# Fitting a nanobody to a LuxR-type helix-turn-helix protein

How does a binder hold a surface that is partly oily and partly polar? This site, on an HTH luxR-type domain-containing protein from Streptosporangiales, mixes leucine, isoleucine and alanine with glutamines, an aspartate and exposed loop backbone. Burying hydrocarbon tends to pay, but polar groups that lose their water need new partners.

Target sequence: MEQATLVRRTAKDPGTPLMREGIAPAPVTVPDPGKNFPVSLTDDELQLLAEIATGVTTDVAARRLELSARTLRRRLRAICDQLGVNTPIEAVVWAARKQLI

Starting nanobody: DVQLVESGGGLVQPGGSLRLSCAASGFTFNNYAMGWFRQAPGKEREFIGAINMNNGNTYYADSEQGRFTISRDNSKNTLYLQMNSLRPEDTAVYYCAKGKTVVIARFSPSKVNYWGQGTLVTVSS

Folding the sequences together gives this model.
């Protein structure tokens, strides 16, 4: 499957495979071609993802974390931006694959 | 009431193997990480490894060199530590630990909310 990439120059790229029929193989930006700068999440950030990983709604997760739903969404967005993914579930998958959770 | 009861410790010769068990009760297993620590006399409690009881992912201390394996059996509410190629410096009290969340990264005593009583492992000829 295509890996997520830093997409600062390709707008919201993740899911639309399409355009290219394309001509030049747009440099399908591979997510991590030989680049492994360390991305790490703090203990607090991992705790946020751990609550999402239990399968509860963001409202329930926010109550358990003693945060407003707005604050939780903002922090999850920041985590997603840091990881270069688009959704909190992708961040949870990333953390599980890295064996952080 | 959370209870963690370790067993399986004892005297073993260098090069031998031992399997420790931790019988756990009083909480929903698959919502937490659990782990193993050890404490040799006069030293701080040392992290060995942790396991996410939900998905089975494991995380080991950098100092572990593949001699120890953590596993679980959720149907028996039991955590295991298989220790192989034991050396005298492995002599310690071994503790089972329950984490506050499923996070296994950087698992440390500050992330533990319940400890077992410990089981002594002595590696000596």
């Amino acid at each position: 499957m295509e890996q997520a990439t830093l997409v600062r120059r390709t707008a919201k790229d993740p899911g639309t495979p399409l355009m290219r029929e394309g001509i030049a193989p747009a440099p399908v930006t591979v997510p991590d071609p030989g680049k492994n700068f360390p991305v790490s999440l703090t203990d607090d950030e991992l705790q946020l993802l751990a609550e999402i990983a239990t399968g509860v709604t963001t409202d329930v997760a926010a109550r358990r974390l003693e945060l407003s739903a707005r604050t939780l969404r903002r922090r999850l967005r920041a985590i997603c931006d840091q990881l270069g993914v688009n959704t909190p579930i992708e961040a949870v998958v990333w953390a599980a694959r890295k064996q952080l959770i | 009431d959370v209870q963690l009861v370790e067993s399986g410790g004892g005297l073993v010769q260098p090069g031998g193997s031992l399997r420790l068990s931790c019988a756990a009760s009083g909480f929903t297993f698959n919502n937490y990480a659990m782990g193993w620590f050890r404490q040799a006399p006069g030293k701080e409690r040392e992290f060995i490894g942790a396991i996410n009881m939900n998905n089975g992912n494991t995380y080991y201390a950098d100092s572990e060199q593949g001699r120890f394996t953590i596993s679980r059996d959720n149907s028996k509410n039991t955590l295991y530590l298989q220790m192989n190629s034991l050396r005298p410096e492995d002599t310690a009290v071994y503790y089972c630990a329950k984490g506050k969340t499923v996070v296994i990264a950087r698992f440390s005593p500050s992330k533990v909310n319940y400890w077992g009583q410990g089981t002594l492992v002595t590696v000596s000829s």

The structures and binding effects described here may be plausible, but all are computed and none is measured. Each candidate makes one mutation in the running best, initially the starting nanobody. Residues are numbered sequentially along each chain, without an antibody numbering scheme.

## 1. What does methionine in place of Val102 do?

Val102, in the binder's CDR3 loop, rests against Ala50 on a target helix. With methionine, computed binding goes up, and this candidate becomes the running best. Met102 keeps that contact and adds the target's Ala53 and Thr54 as the pose shifts. Its longer, flexible side chain probably covers more of the helix.

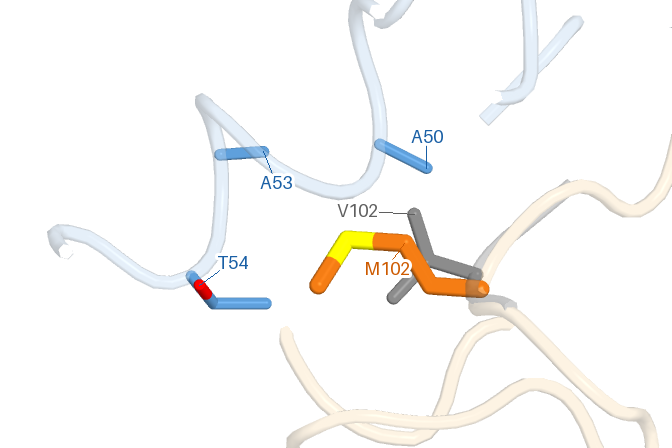
Methionine (orange) in place of Val102 (gray, overlaid on the new pose), with target Ala50, Ala53 and Thr54 in blue. The close-ups each come from a single predicted structure, whose polar contacts are dashed; some don't hold up in repeat predictions, and the text doesn't count them.

## 2. How does alanine fare in place of Ile104?

Ile104 in CDR3 lies against target Gln99 and Ile101 and shares a backbone hydrogen bond with target Leu100. The calculation strongly disfavors alanine. No reliable pose emerges, suggesting that a methyl group cannot supply the packing that isoleucine provides.

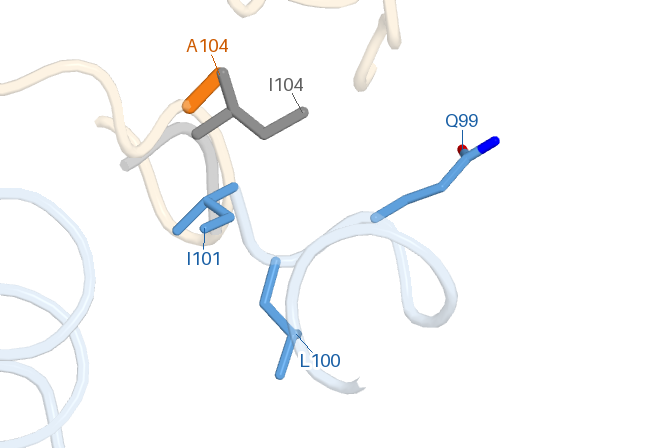
Alanine in place of Ile104, overlaid on the earlier pose beside target Gln99, Leu100 and Ile101.

## 3. What happens with leucine in place of Arg106?

Arg106 in CDR3 forms a salt bridge with target Asp43 and a hydrogen bond to the backbone of target Leu41. Computed binding drops steeply. In the altered pose, leucine only grazes target Val28, while binder Val103 trades target Ile101 for Gln47. The likely cause is that a hydrocarbon side chain can replace neither polar interaction.

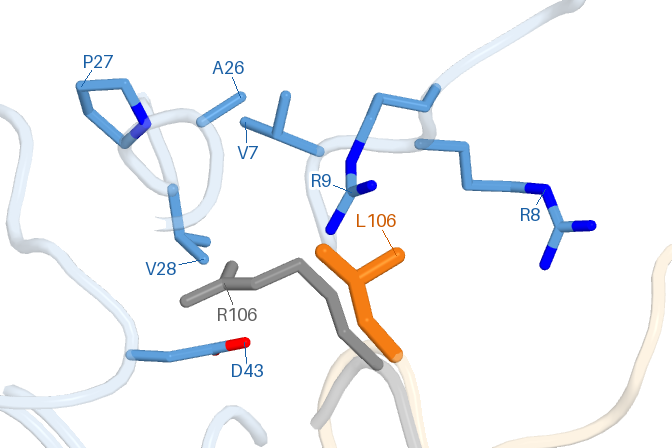
Leucine in place of Arg106, with target residues including Val28 and Asp43.

## 4. What about valine in place of Tyr59?

Tyr59, in the binder's CDR2, has no consistent contact with the target. Valine is favored by the calculation and joins Met102 in the running best. The binder repositions, with Val59 just brushing target Gln99. So faint a contact explains little, though a smaller side chain may let the loop settle more comfortably.

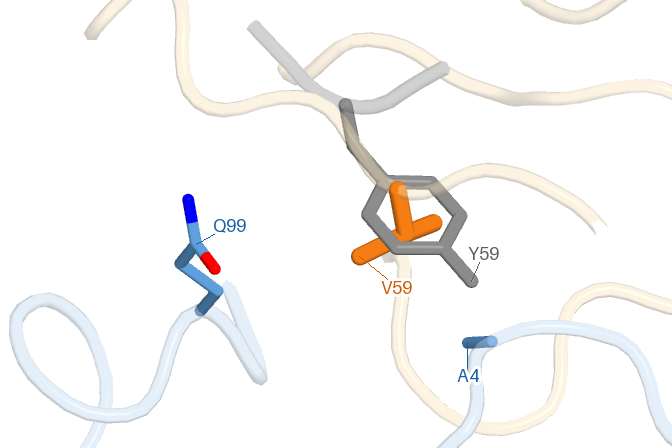
Valine in place of Tyr59, with target Ala4 and Gln99.

## 5. What comes of glutamate in place of Asn52?

Asn52 in CDR2 sits against target Ile101. Computed binding goes down sharply, and the candidate cannot be placed with confidence. A longer, charged side chain may be hard to accommodate beside that nonpolar residue.

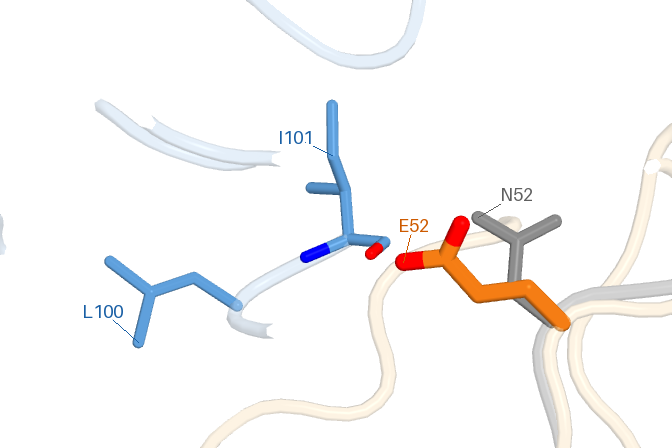
Glutamate in place of Asn52, overlaid on the earlier pose beside target Leu100 and Ile101.

## 6. How does proline do in place of Ile104?

The binder's Ile104 touches target Gln99 and Ile101 while pairing its backbone with target Leu100. Proline is heavily disfavored by the calculation and yields no dependable pose. Its ring restricts the backbone and removes the amide hydrogen, either of which could upset that pairing.

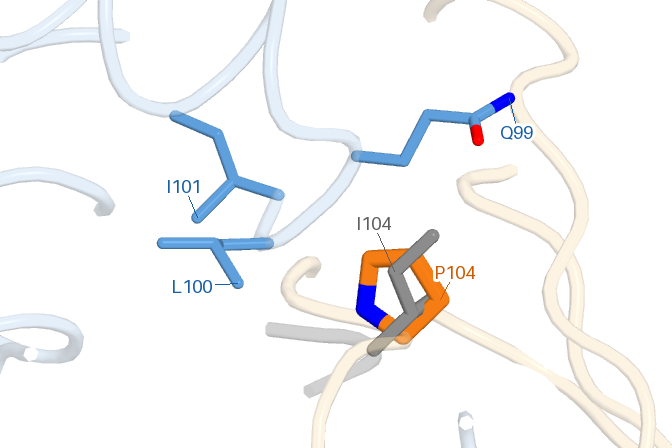
Proline in place of Ile104, overlaid on the earlier pose beside target Gln99, Leu100 and Ile101.

## 7. What follows from valine in place of Lys111?

Lys111 in CDR3 makes a second salt bridge to target Asp43. With valine, computed binding falls a long way. Val111 finds no lasting partner, the pose moves, and binder Thr101 loses contact with target Gln47. The aspartate appears to be best served by both positive side chains together.

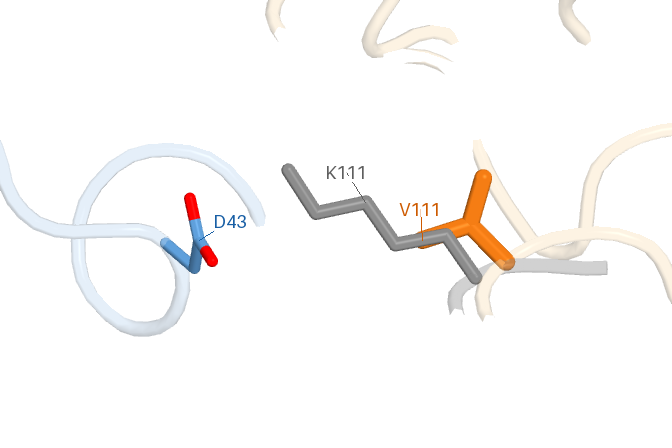
Valine in place of Lys111, with target Asp43.

## 8. What is the effect of histidine in place of Ser108?

Ser108 in CDR3 makes no regular contact with the target. Computed binding stays about level, so the running best keeps serine. Histidine finds no steady partner either, although the pose shifts and binder Thr101 again leaves target Gln47. This suggests that the previous candidate suffered mainly from losing its salt bridge.

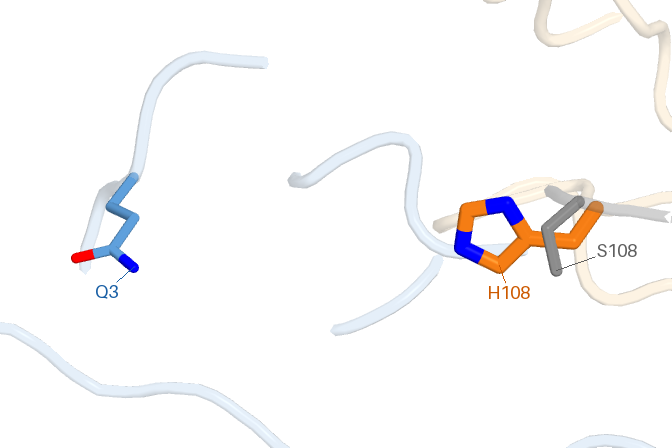
Histidine in place of Ser108, with target Gln3.

## 9. How does leucine compare in place of Val59?

The binder's Val59 only skims target Gln99. The calculation disfavors leucine by a wide margin. Leu59 skims the same residue in a shifted pose, so the contacts do not explain the loss.

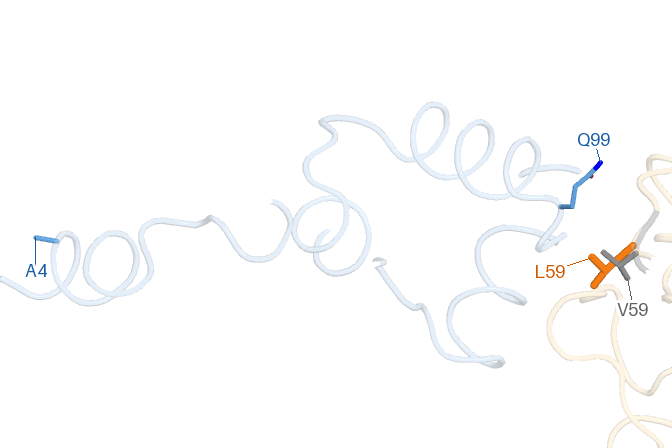
Leucine in place of Val59, with target Ala4 and Gln99.

## 10. What does isoleucine in place of Ala105 do?

Ala105 in CDR3 lies against target Leu100, and their backbones share a hydrogen bond. Computed binding plunges with isoleucine. No convincing pose is found, perhaps because a branched side chain cannot fit where the two backbones come so close.

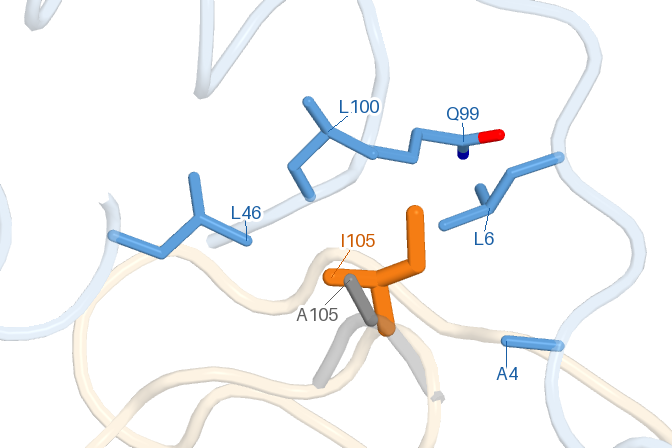
Isoleucine in place of Ala105, overlaid on the earlier pose with target residues including Leu46, Gln99 and Leu100.

## 11. What happens with tyrosine in place of Phe107?

Phe107 in CDR3 has no persistent contact with the target. Computed binding goes up, and Tyr107 is carried forward alongside Met102 and Val59. Tyrosine adds a hydroxyl group but gains no steady target partner, leaving the improvement unexplained by contacts.

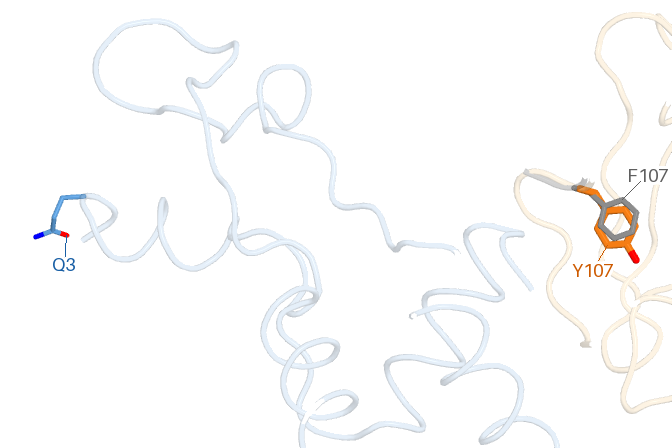
Tyrosine in place of Phe107, with target Gln3.

## 12. How does serine fare in place of Ala105?

The binder's Ala105 meets target Leu100 through both packing and a backbone hydrogen bond. Serine is disfavored by the calculation. Both interactions survive, so the cost may lie in fitting a polar hydroxyl into a tight, nonpolar space.

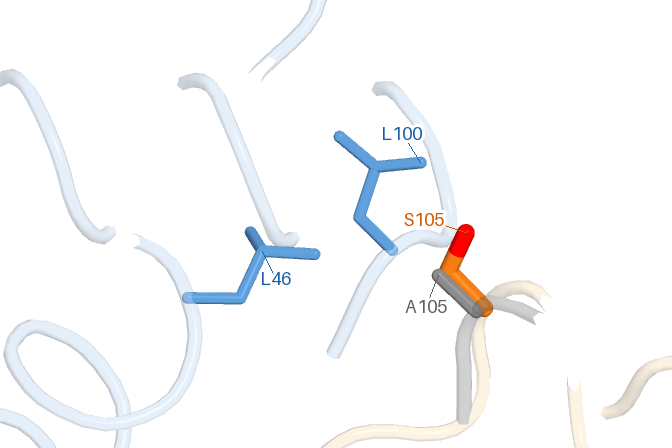
Serine in place of Ala105, with target Leu46 and Leu100.

## 13. What about phenylalanine in place of Ile104?

The binder's Ile104 contacts target Gln99 and Ile101 on either side of its backbone bond to target Leu100. Computed binding goes far down, with no trustworthy pose. Hydrophobicity alone seems insufficient: together with alanine and proline, the aromatic ring points to a need for isoleucine's size and shape.

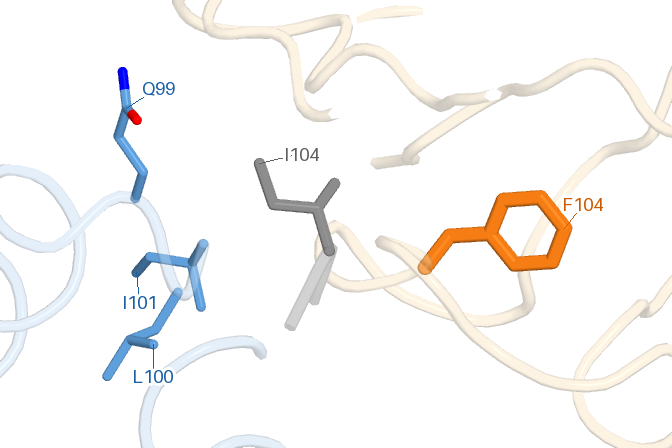
Phenylalanine in place of Ile104, overlaid on the earlier pose beside target Gln99, Leu100 and Ile101.

## 14. What comes of valine in place of Met102?

The binder's Met102 spans target Ala50, Ala53 and Thr54, and this mutation restores the starting residue with Val59 and Tyr107 now present. Computed binding goes down, so methionine stays. Valine reaches only target Ala50, supporting the idea that wider coverage of the helix helps.

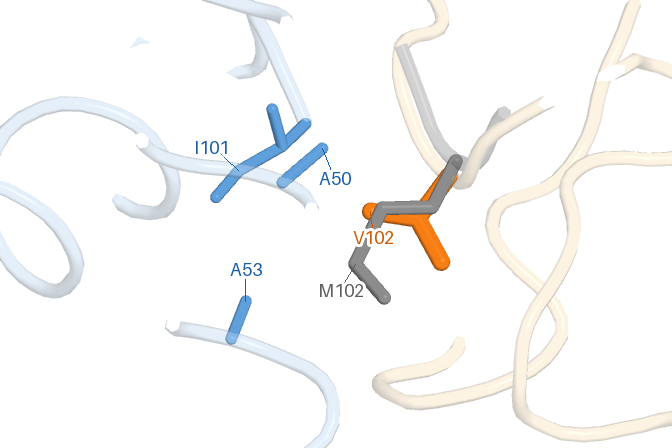
Valine in place of Met102, with the old binder overlaid on the new pose beside target Ala50, Ala53 and Ile101.

## 15. How does leucine in place of Val59 do alongside Tyr107?

The binder's Val59 lightly touches target Gln99, as it did before Tyr107 arrived. The calculation again disfavors leucine, though less severely. Leu59 now has no stable target contact. Valine's advantage over both leucine and tyrosine may reflect its compactness, but the contacts offer little evidence.

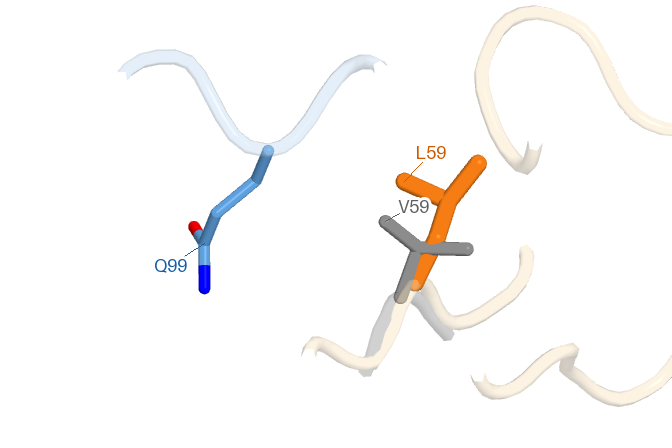
Leucine in place of Val59, with target Gln99.

## 16. What is the effect of isoleucine in place of Asn52?

The binder's Asn52 leans on the nonpolar Ile101 of the target. Computed binding falls sharply, and the pose is left uncertain. Since glutamate and isoleucine both fare badly, charge cannot be the whole story. Asparagine's shape and small, neutral amide may be what suits this spot.

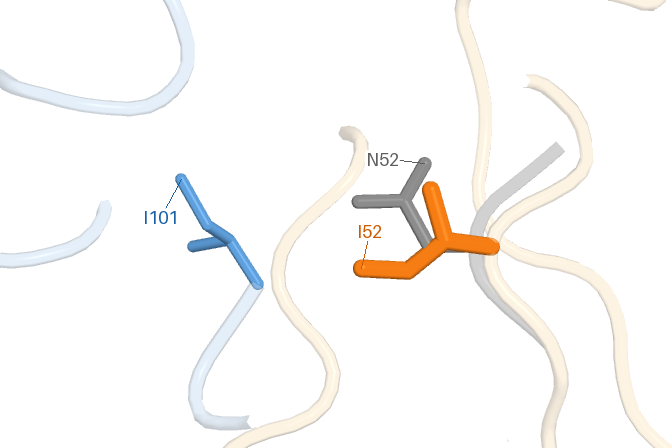
Isoleucine in place of Asn52, overlaid on the earlier pose beside target Ile101.

## 17. What follows from threonine in place of Ala105?

The binder's Ala105 nestles against target Leu100, hydrogen-bonded backbone to backbone. Threonine is strongly disfavored by the calculation. Unlike serine, it gives no reliable pose, so its extra methyl branch probably adds crowding.

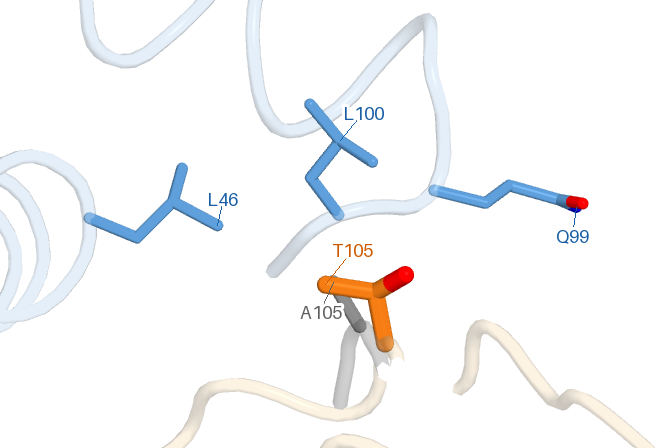
Threonine in place of Ala105, overlaid on the earlier pose beside target Leu46, Gln99 and Leu100.

## 18. How does phenylalanine do in place of Ala105?

This mutation puts an aromatic ring where the binder's Ala105 touches and hydrogen-bonds to target Leu100. Computed binding drops heavily, and no credible placement emerges. The ring is nonpolar like alanine's methyl, which makes bulk the likely problem.

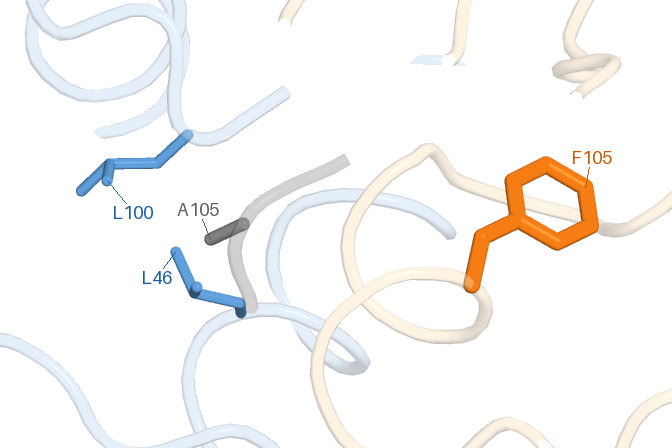
Phenylalanine in place of Ala105, overlaid on the earlier pose beside target Leu46 and Leu100.

## What this target wants from a binder

The best design overall is candidate 11, with valine in place of Tyr59, methionine in place of Val102 and tyrosine in place of Phe107. Its computed binding is far above that of the start, and its interface is predicted with moderate confidence.

Final sequence: DVQLVESGGGLVQPGGSLRLSCAASGFTFNNYAMGWFRQAPGKEREFIGAINMNNGNTVYADSEQGRFTISRDNSKNTLYLQMNSLRPEDTAVYYCAKGKTMVIARYSPSKVNYWGQGTLVTVSS

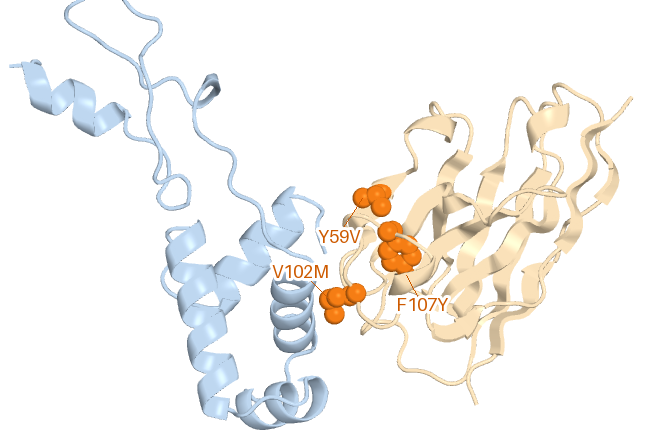
The final complex, with the target pale blue, the binder pale orange and the side chains that differ from the start as orange spheres.

The predictions favor a CDR3 that pairs its backbone with target Leu100 through binder positions 104 and 105. They prefer isoleucine at 104 and the small, nonpolar alanine at 105. Nearby, binder Val103 covers target Leu46 and Ile101, while a long, flexible methionine at 102 reaches along the target helix. Positive side chains at both 106 and 111 are favored opposite target Asp43.

In CDR2, the calculation prefers asparagine at 52 and compact valine at 59. Binder Asn57 hydrogen-bonds to the backbone of target Ala96 and Ile101, and binder Asn31 and Thr101 touch target Thr54 and Gln47, respectively. These three binder positions, like Val103, are never varied, so their preferences remain untested. Tyrosine is favored over phenylalanine at binder position 107 for no clear structural reason.

In the binder, the predictions argue against anything larger than alanine at 105, against alanine, proline or phenylalanine at 104, against glutamate or isoleucine at 52, against leucine at 59, and against exchanging either salt bridge for a hydrocarbon side chain.